# A minibinder against a BON domain helix

The surface covered by this binder was mostly one face of a helix, together with the loop leading into it. Aromatic side chains stood at one end, followed by leucines, an alanine and several polar or charged residues. The target was a BON domain-containing protein from Planctomycetia, possibly a single domain of it.

Target sequence: MQTRTLRRESLVNDDAAVSQLVDARAALQSSNIYVLRKLQVDREGSGIVLRGHVESFYHKQLAQELVRAAVEGVEVLNSLQVVYTPKSDYLTGTR

Starting binder, 84 residues: YIEQVRELIRRAEEERKHSPIPSASLLKEIVDLVEEIRRASGSKMVDINARVLRRMVKQGRNYNGNNILTLENLLELLRDLASQ

Co-folded model of the target and the binder:
């Protein structure tokens, strides 16, 4: 019998999980860095996972720390991929 | 404080011409200045930037091929601070 699954922990966990996602997304949305405002925030087990593309390791770490500051006591899994974007001036403006 | 951050940016850009890795003296000055700004400002964003710096310093000294304590990353942090 799976009484543990049907207890109040399950119900409280669902409410807390929704609140945590809202808070994490709000933290990223408050950033003045456009790419951070577009990242995906999802539930991953008992924690939160960050997915999407960023332009540097600094942005990867910044997104993680923004979310950690907003959602205390929750594990944050950083699955962001660092993707270098070529400069258009660099590719086309060079003689 | 903004002038001091801009001066560290200039030094970091000059060092980056020769190495991707910060000198110990530059790194110490960056760490000290960021902590000073964090204590003085009370800003959530500055506190978060300080946390990112601490994380890069703590992890970035290992030689596992994924060095995150680089002048490029420090410059992004400093430019972010200067824009606030």
């Amino acid at each position: 019998m799976q009484t543990r699954t049907l207890r109040r922990e399950s119900l409280v966990n669902d409410d807390a999980a929704v609140s945590q996602l809202v808070d994490a997304r709000a933290a990223l949305q408050s950033s003045n860095i456009y790419v951070l405002r577009k990242l995906q925030v999802d539930r991953e087990g008992s924690g939160i996972v960050l997915r999407g593309h960023v332009e540097s390791f600094y942005h990867k770490q910044l997104a993680q720390e923004l979310v950690r500051a907003a959602v205390e006591g929750v594990e944050v899994l950083n699955s962001l991929q660092v993707v270098y974007t070529p400069k258009s001036d660099y590719l086309t403006g060079t003689r | 404080y903004i002038e001091q951050v801009r001066e560290l940016i200039r030094r970091a850009e000059e060092e980056r011409k020769h190495s991707p890795i910060p000198s110990a003296s530059l790194l110490k000055e960056i760490v000290d200045l960021v902590e000073e700004i964090r204590r003085a400002s009370g800003s959530k964003m500055v506190d978060i930037n300080a946390r990112v710096l601490r994380r890069m310093v703590k992890q970035g000294r290992n030689y596992n091929g994924n060095n995150i304590l680089t002048l490029e990353n420090l410059l992004e942090l400093l430019r972010d601070l200067a824009s606030q």

At the start, the binder's helix 3 lay along target Tyr58, Gln61, Leu62, Glu65, Leu66 and Ala69. Helix 4 met target Ser56 and Tyr58, and the connecting loop touched target Phe57.

All structures and outcomes here were computational predictions, and none was tested by experiment. Each trial mutated the incumbent, the best design so far, and was compared with it.

## Helix 4 and the binder's framework

Trial 1 changed binder asparagine 73 to aspartate, and the design ranked higher, becoming the incumbent. In helix 4, Asn73 had only grazed target Phe57 and Tyr58. Asp73 packed on both and hydrogen-bonded to the Tyr58 backbone. These residues begin the target helix, where exposed backbone NH groups probably welcome a negative carboxylate. Binder Met56 and Gln59 also gained contacts, while Asn49 and Ile68 lost theirs.

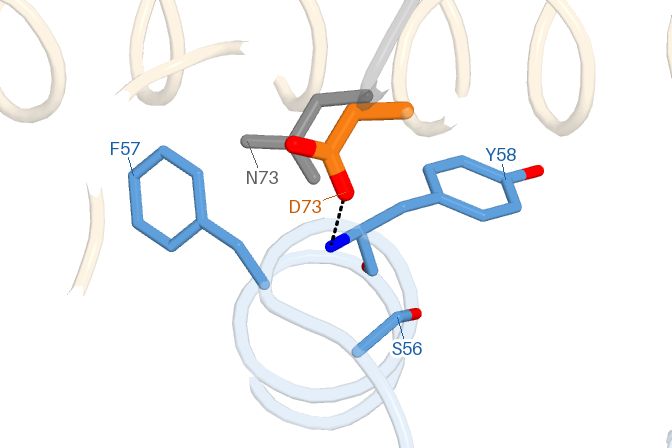
Asparagine 73 to aspartate, with the old side chain in gray, the new one in orange and target Ser56, Phe57 and Tyr58 in blue. Each close-up shows one of several predicted models, with close polar atoms joined by dashes; the text follows the consensus of the predictions, so the two can differ.

Trial 2 took binder aspartate 73 to glutamine, which ranked lower. Gln73 still lay against target Phe57, but both the packing and the backbone hydrogen bond with Tyr58 disappeared. Since neither neutral amide matched aspartate, charge probably mattered here, perhaps along with length.

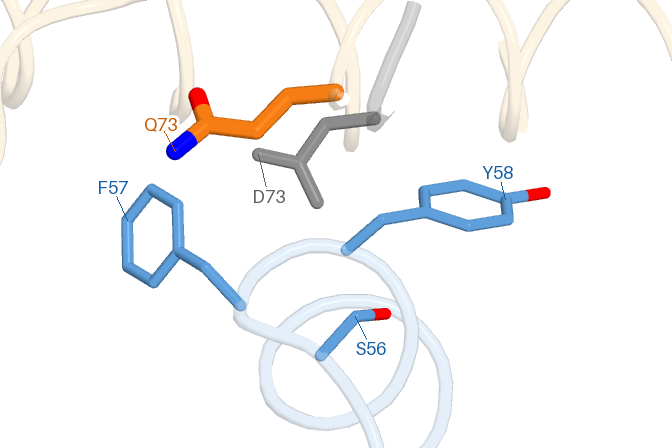
Aspartate 73 to glutamine, beside target Ser56, Phe57 and Tyr58.

Trial 3 combined binder glutamate 7 to serine with leucine 27 to serine. The pair ranked higher and was kept. These positions, in helices 1 and 2, had no steady contact with the target before or after. Binder Asp73 gained a hydrogen bond to the backbone of target Phe57, so the effect may have been indirect, and neither serine could be credited alone.

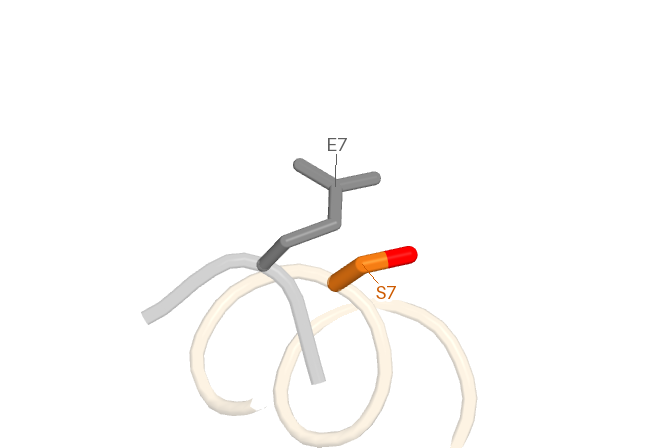
Glutamate 7 to serine, with no target residue near enough to draw.

Trial 4 changed binder methionine 56 to glutamine, glutamate 76 to aspartate and leucine 77 to valine. The result ranked far lower, and its placement on the target was uncertain. Met56 in helix 3 had packed on target Phe57, Tyr58 and Gln61, while Glu76 and Leu77 in helix 4 had rested on Tyr58. Shorter or more polar side chains plausibly left that ring poorly enclosed, though their separate effects were unknown.

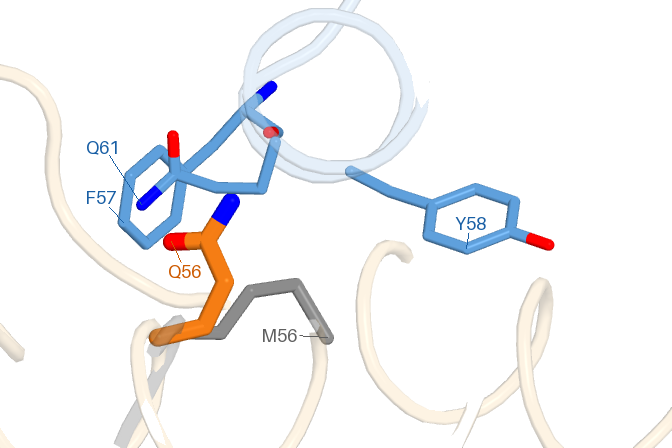
Methionine 56 to glutamine, overlaid on the earlier pose with target Phe57, Tyr58 and Gln61.

## Helix 3 and the connecting loop

In trial 5, binder asparagine 66 to tyrosine ranked lower. From the loop, Asn66 had packed on target Val82 and hydrogen-bonded to its backbone, whereas the tyrosine found no lasting contact. Losing that bond may have contributed, or the large ring may have suited the loop poorly.

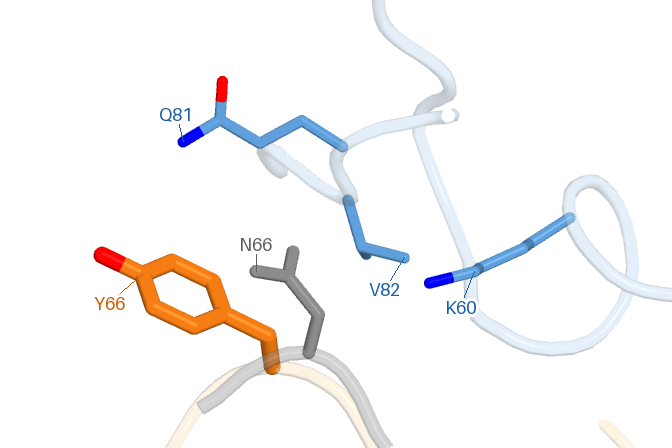
Asparagine 66 to tyrosine, near target Lys60, Gln81 and Val82.

Trial 6 paired binder arginine 16 to leucine with isoleucine 48 to lysine. This design ranked far lower and could not be positioned reliably. Arg16 in helix 1 had made no steady target contact, but Ile48 in helix 3 had packed on target Glu65, Leu66 and Ala69. A charge on that largely nonpolar patch was the likelier culprit, although an effect of Leu16 on the fold could not be excluded.

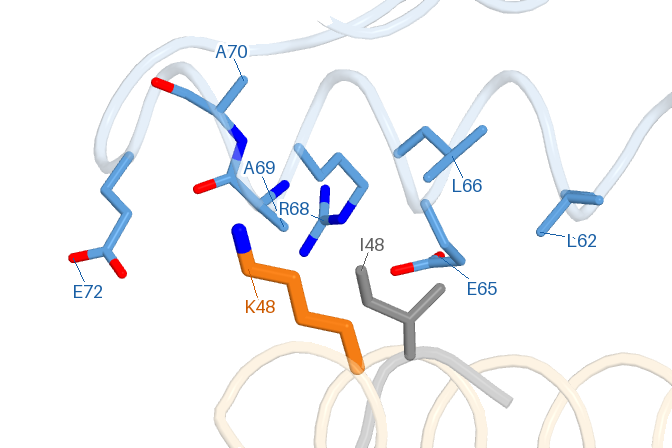
Isoleucine 48 to lysine, overlaid on the earlier pose near target Leu62, Glu65, Leu66 and Ala69.

Trial 7 mutated binder asparagine 49 to tyrosine, which ranked higher and joined the incumbent. On helix 3, Asn49 had only brushed target Tyr58, and the new ring made similarly light contact with Tyr58 and Leu62. It may have sheltered the edge of this hydrophobic patch, but the contacts did not really explain the gain.

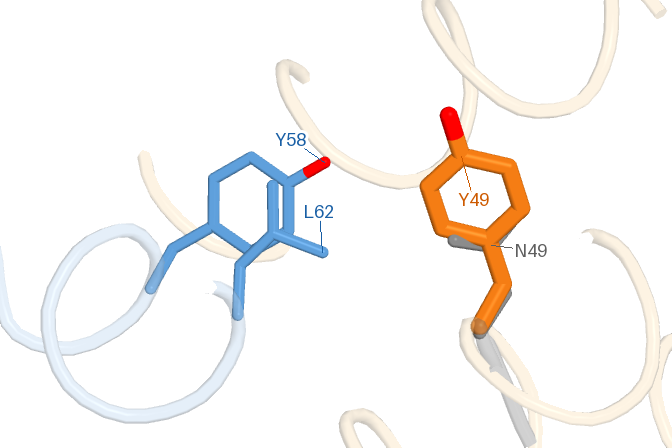
Asparagine 49 to tyrosine, beside target Tyr58 and Leu62.

With binder asparagine 67 to alanine, trial 8 ranked far lower. Asn67 in the loop had packed on target Phe57, whereas alanine made no steady contact and the binder shifted. Binder Met56 and Leu69 left Phe57, Met56 also left target Gln61, and binder Asn66, Leu69 and Thr70 settled against target Tyr58. Such a broad rearrangement suggested that the asparagine helped shape the loop.

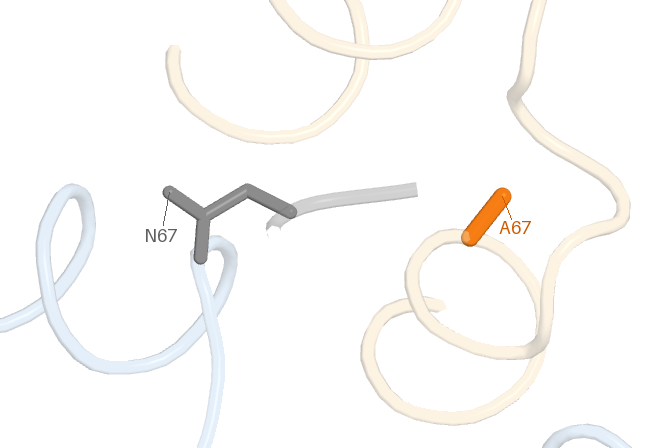
Asparagine 67 to alanine, with the old binder overlaid on the new pose and no target residue within drawing range.

Trial 9 changed binder valine 52 to leucine and ranked far lower. Both side chains reached from helix 3 to target Tyr58, Gln61, Leu62 and Glu65, but binder Arg51 lost its packing on Glu65. The site was probably already full, so a larger side chain may have wedged the helices apart while touching the same neighbors.

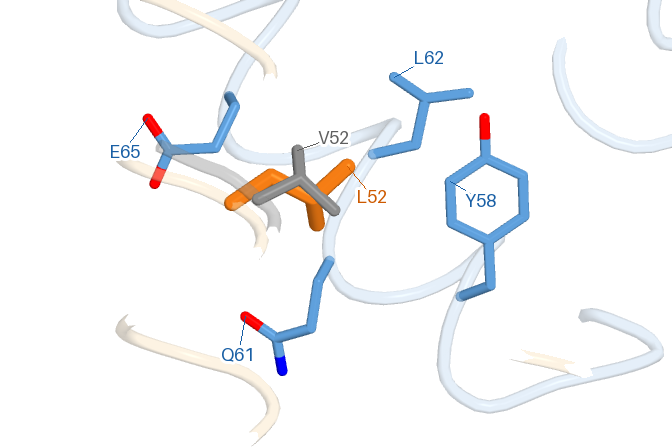
Valine 52 to leucine, among target Tyr58, Gln61, Leu62 and Glu65.

Trial 10, binder asparagine 67 to methionine, ranked far lower, with no dependable binding arrangement predicted. Methionine might seem a natural partner for target Phe57, on which the asparagine had packed. Yet both a small and a long nonpolar replacement had now fared badly, pointing to a role for asparagine's polar group or backbone preferences.

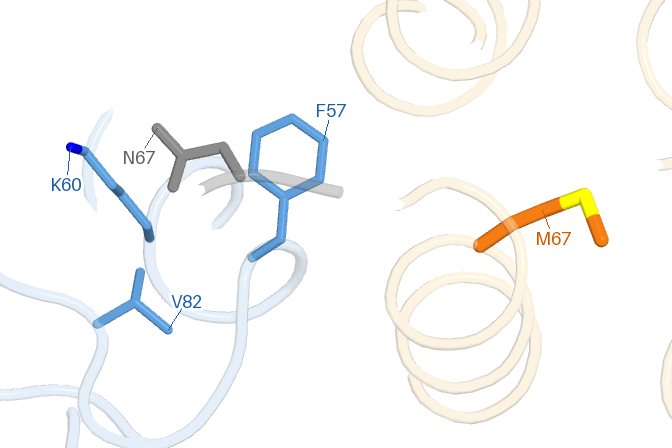
Asparagine 67 to methionine, overlaid on the earlier pose with target Phe57, Lys60 and Val82.

Trial 11 changed binder arginine 51 to valine and left the ranking about level, so the incumbent kept arginine. Either side chain packed on target Glu65 from helix 3. Despite the acidic neighbor, a positive charge appeared unnecessary at this position.

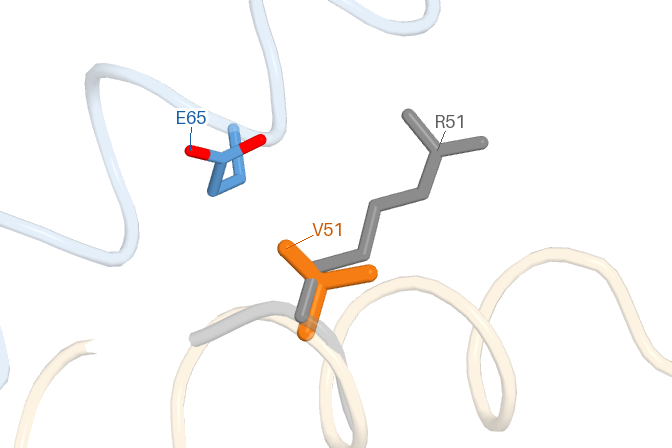
Arginine 51 to valine, next to target Glu65.

Binder tyrosine 49 to arginine, in trial 12, ranked lower. Where tyrosine had touched only lightly, arginine hydrogen-bonded to target Tyr58 and packed on Leu62. Binder Glu76 also gained a hydrogen bond to target Ser56. Added contacts thus did not guarantee a better design, perhaps because a neutral ring suited this hydrophobic edge better than a flexible, charged chain.

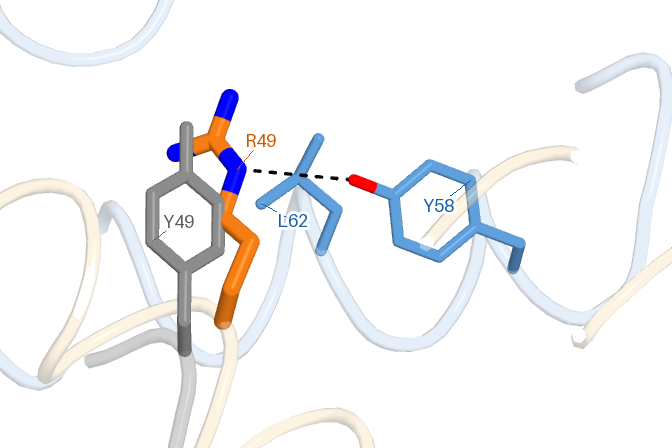
Tyrosine 49 to arginine, beside target Tyr58 and Leu62.

## The rim and center of the interface

Trial 13 changed binder glutamine 59 to histidine, asparagine 66 to histidine and glutamate 76 to lysine. Together they ranked higher, and all were carried forward. At the end of helix 3, Gln59 had skimmed target Phe57 and Gln61, while His59 skimmed only Phe57. Binder Asn66 by then merely grazed target Tyr84, so little was lost when His66 made no steady contact.

Binder Glu76 had packed on target Tyr58 and His59 and hydrogen-bonded to the latter. Lys76 instead lay on target Ser56 and Tyr58, where its long aliphatic stem could cover the ring. Binder Arg55 gained a hydrogen bond to target Gln61, and binder Asn67 lost its packing on Phe57, suggesting that this contact was not asparagine's main job. No single mutation could be credited.

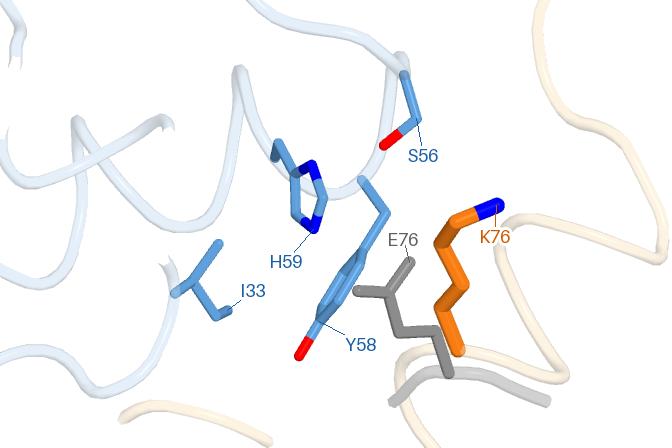
Glutamate 76 to lysine, near target Ile33, Ser56, Tyr58 and His59.

Trial 14 turned binder isoleucine 48 to leucine, and the design ranked far lower. The isomer kept target Glu65 and Leu66 but traded Ala69 for Leu62. Binder Met45 lost its contact with Leu66, and binder Arg51 exchanged packing on Glu65 for a salt bridge. Hydrophobicity alone seemed insufficient, and isoleucine's branching pattern probably fitted this patch better.

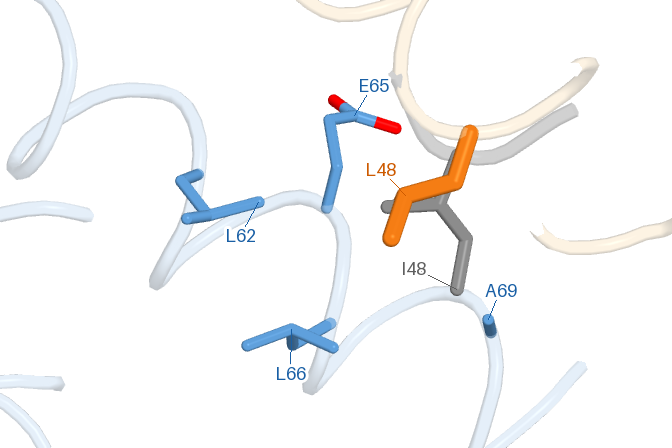
Isoleucine 48 to leucine, against target Leu62, Glu65, Leu66 and Ala69.

In trial 15, binder valine 52 to isoleucine ranked far lower. Its target neighbors remained Tyr58, Gln61, Leu62 and Glu65. However, binder Ile48 came away from target Leu66, and binder Arg55 stopped packing on Glu65. A salt bridge from binder Arg51 to Glu65 and renewed packing of binder Asn67 on Phe57 did not compensate. Even with valine's branching preserved, an extra carbon appeared too much.

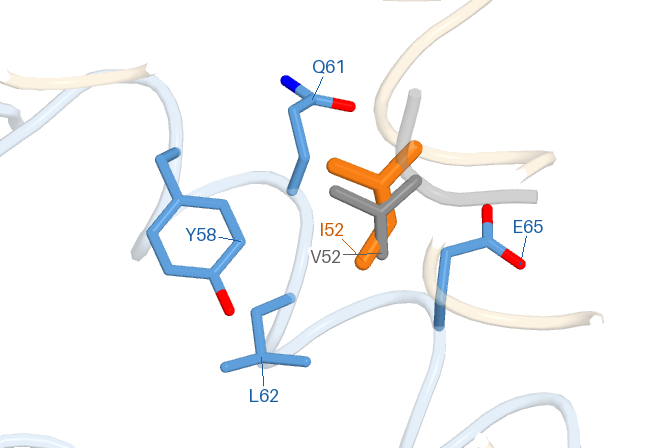
Valine 52 to isoleucine, among target Tyr58, Gln61, Leu62 and Glu65.

Trial 16 mutated binder aspartate 80 to tyrosine, which ranked far lower. From helix 4, Asp80 had packed on target Tyr58 and hydrogen-bonded to it. The tyrosine instead met target Asn32, and the binder moved. Binder Tyr49 formed hydrogen bonds with target Ser31, Asn32 and Tyr58, while binder Arg51 lost Glu65 and Arg55 lost its bond to Gln61. The compact carboxylate had probably helped fix the binder's orientation.

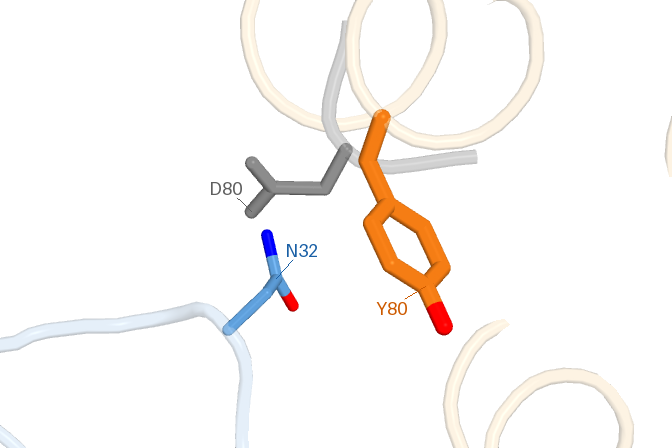
Aspartate 80 to tyrosine near target Asn32, with the old binder overlaid on the new pose.

Trial 17 combined binder valine 52 to methionine with aspartate 73 to isoleucine. It ranked far lower, leaving the binder's position in doubt. Val52 had fitted among target Tyr58, Gln61, Leu62 and Glu65, and Asp73 had bonded to the backbone of Phe57 and Tyr58. Methionine added bulk, and isoleucine's side chain could accept no hydrogen bonds, so either might have been responsible.

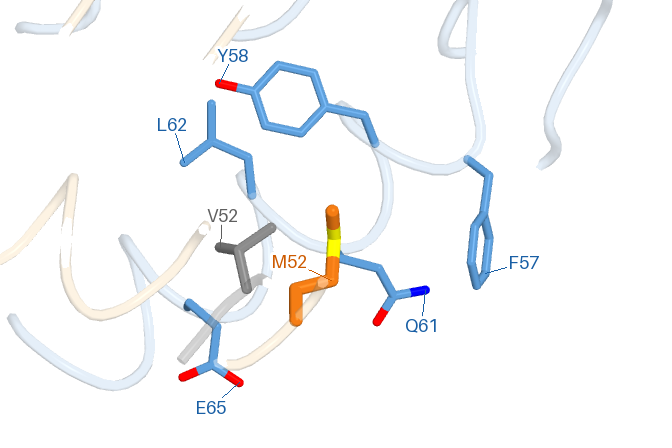
Valine 52 to methionine, overlaid on the earlier pose with target Phe57, Tyr58, Gln61, Leu62 and Glu65.

## The whole interface

The best design came from trial 13. It ranked far higher than the start and had a confidently predicted interface, with Ser7, Ser27, Tyr49, His59, His66, Asp73 and Lys76 as its new residues.

Final binder: YIEQVRSLIRRAEEERKHSPIPSASLSKEIVDLVEEIRRASGSKMVDIYARVLRRMVKHGRNYNGHNILTLEDLLKLLRDLASQ

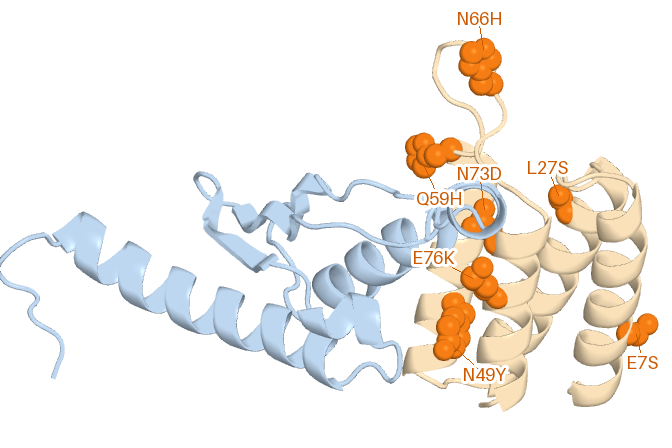
The final complex, with the target pale blue, the binder pale orange and side chains that differ from the start as orange spheres.

The predictions favored a binder that enclosed target Tyr58. Binder Asp73 supplied a short, negative side chain for the backbone at the start of the target helix, and Asp80 supplied a compact hydrogen-bond partner for Tyr58. Binder Met56, Leu77 and the stem of Lys76 packed around the ring, though none was tested alone. Binder Ile68 and Leu69 covered target Phe57, from a loop that preferred asparagine at position 67.

Along the target helix, the predictions favored exact hydrophobic shapes: binder Val52 among Tyr58, Gln61, Leu62 and Glu65, and binder Ile48 against Glu65, Leu66 and Ala69. At the binder's rim, position 49 preferred tyrosine, while position 51 accepted arginine or valine. The changes to avoid on the binder were extra bulk at 52, altered branching at 48, nonpolar replacements at 67, neutral side chains at 73 and tyrosine at 66 or 80.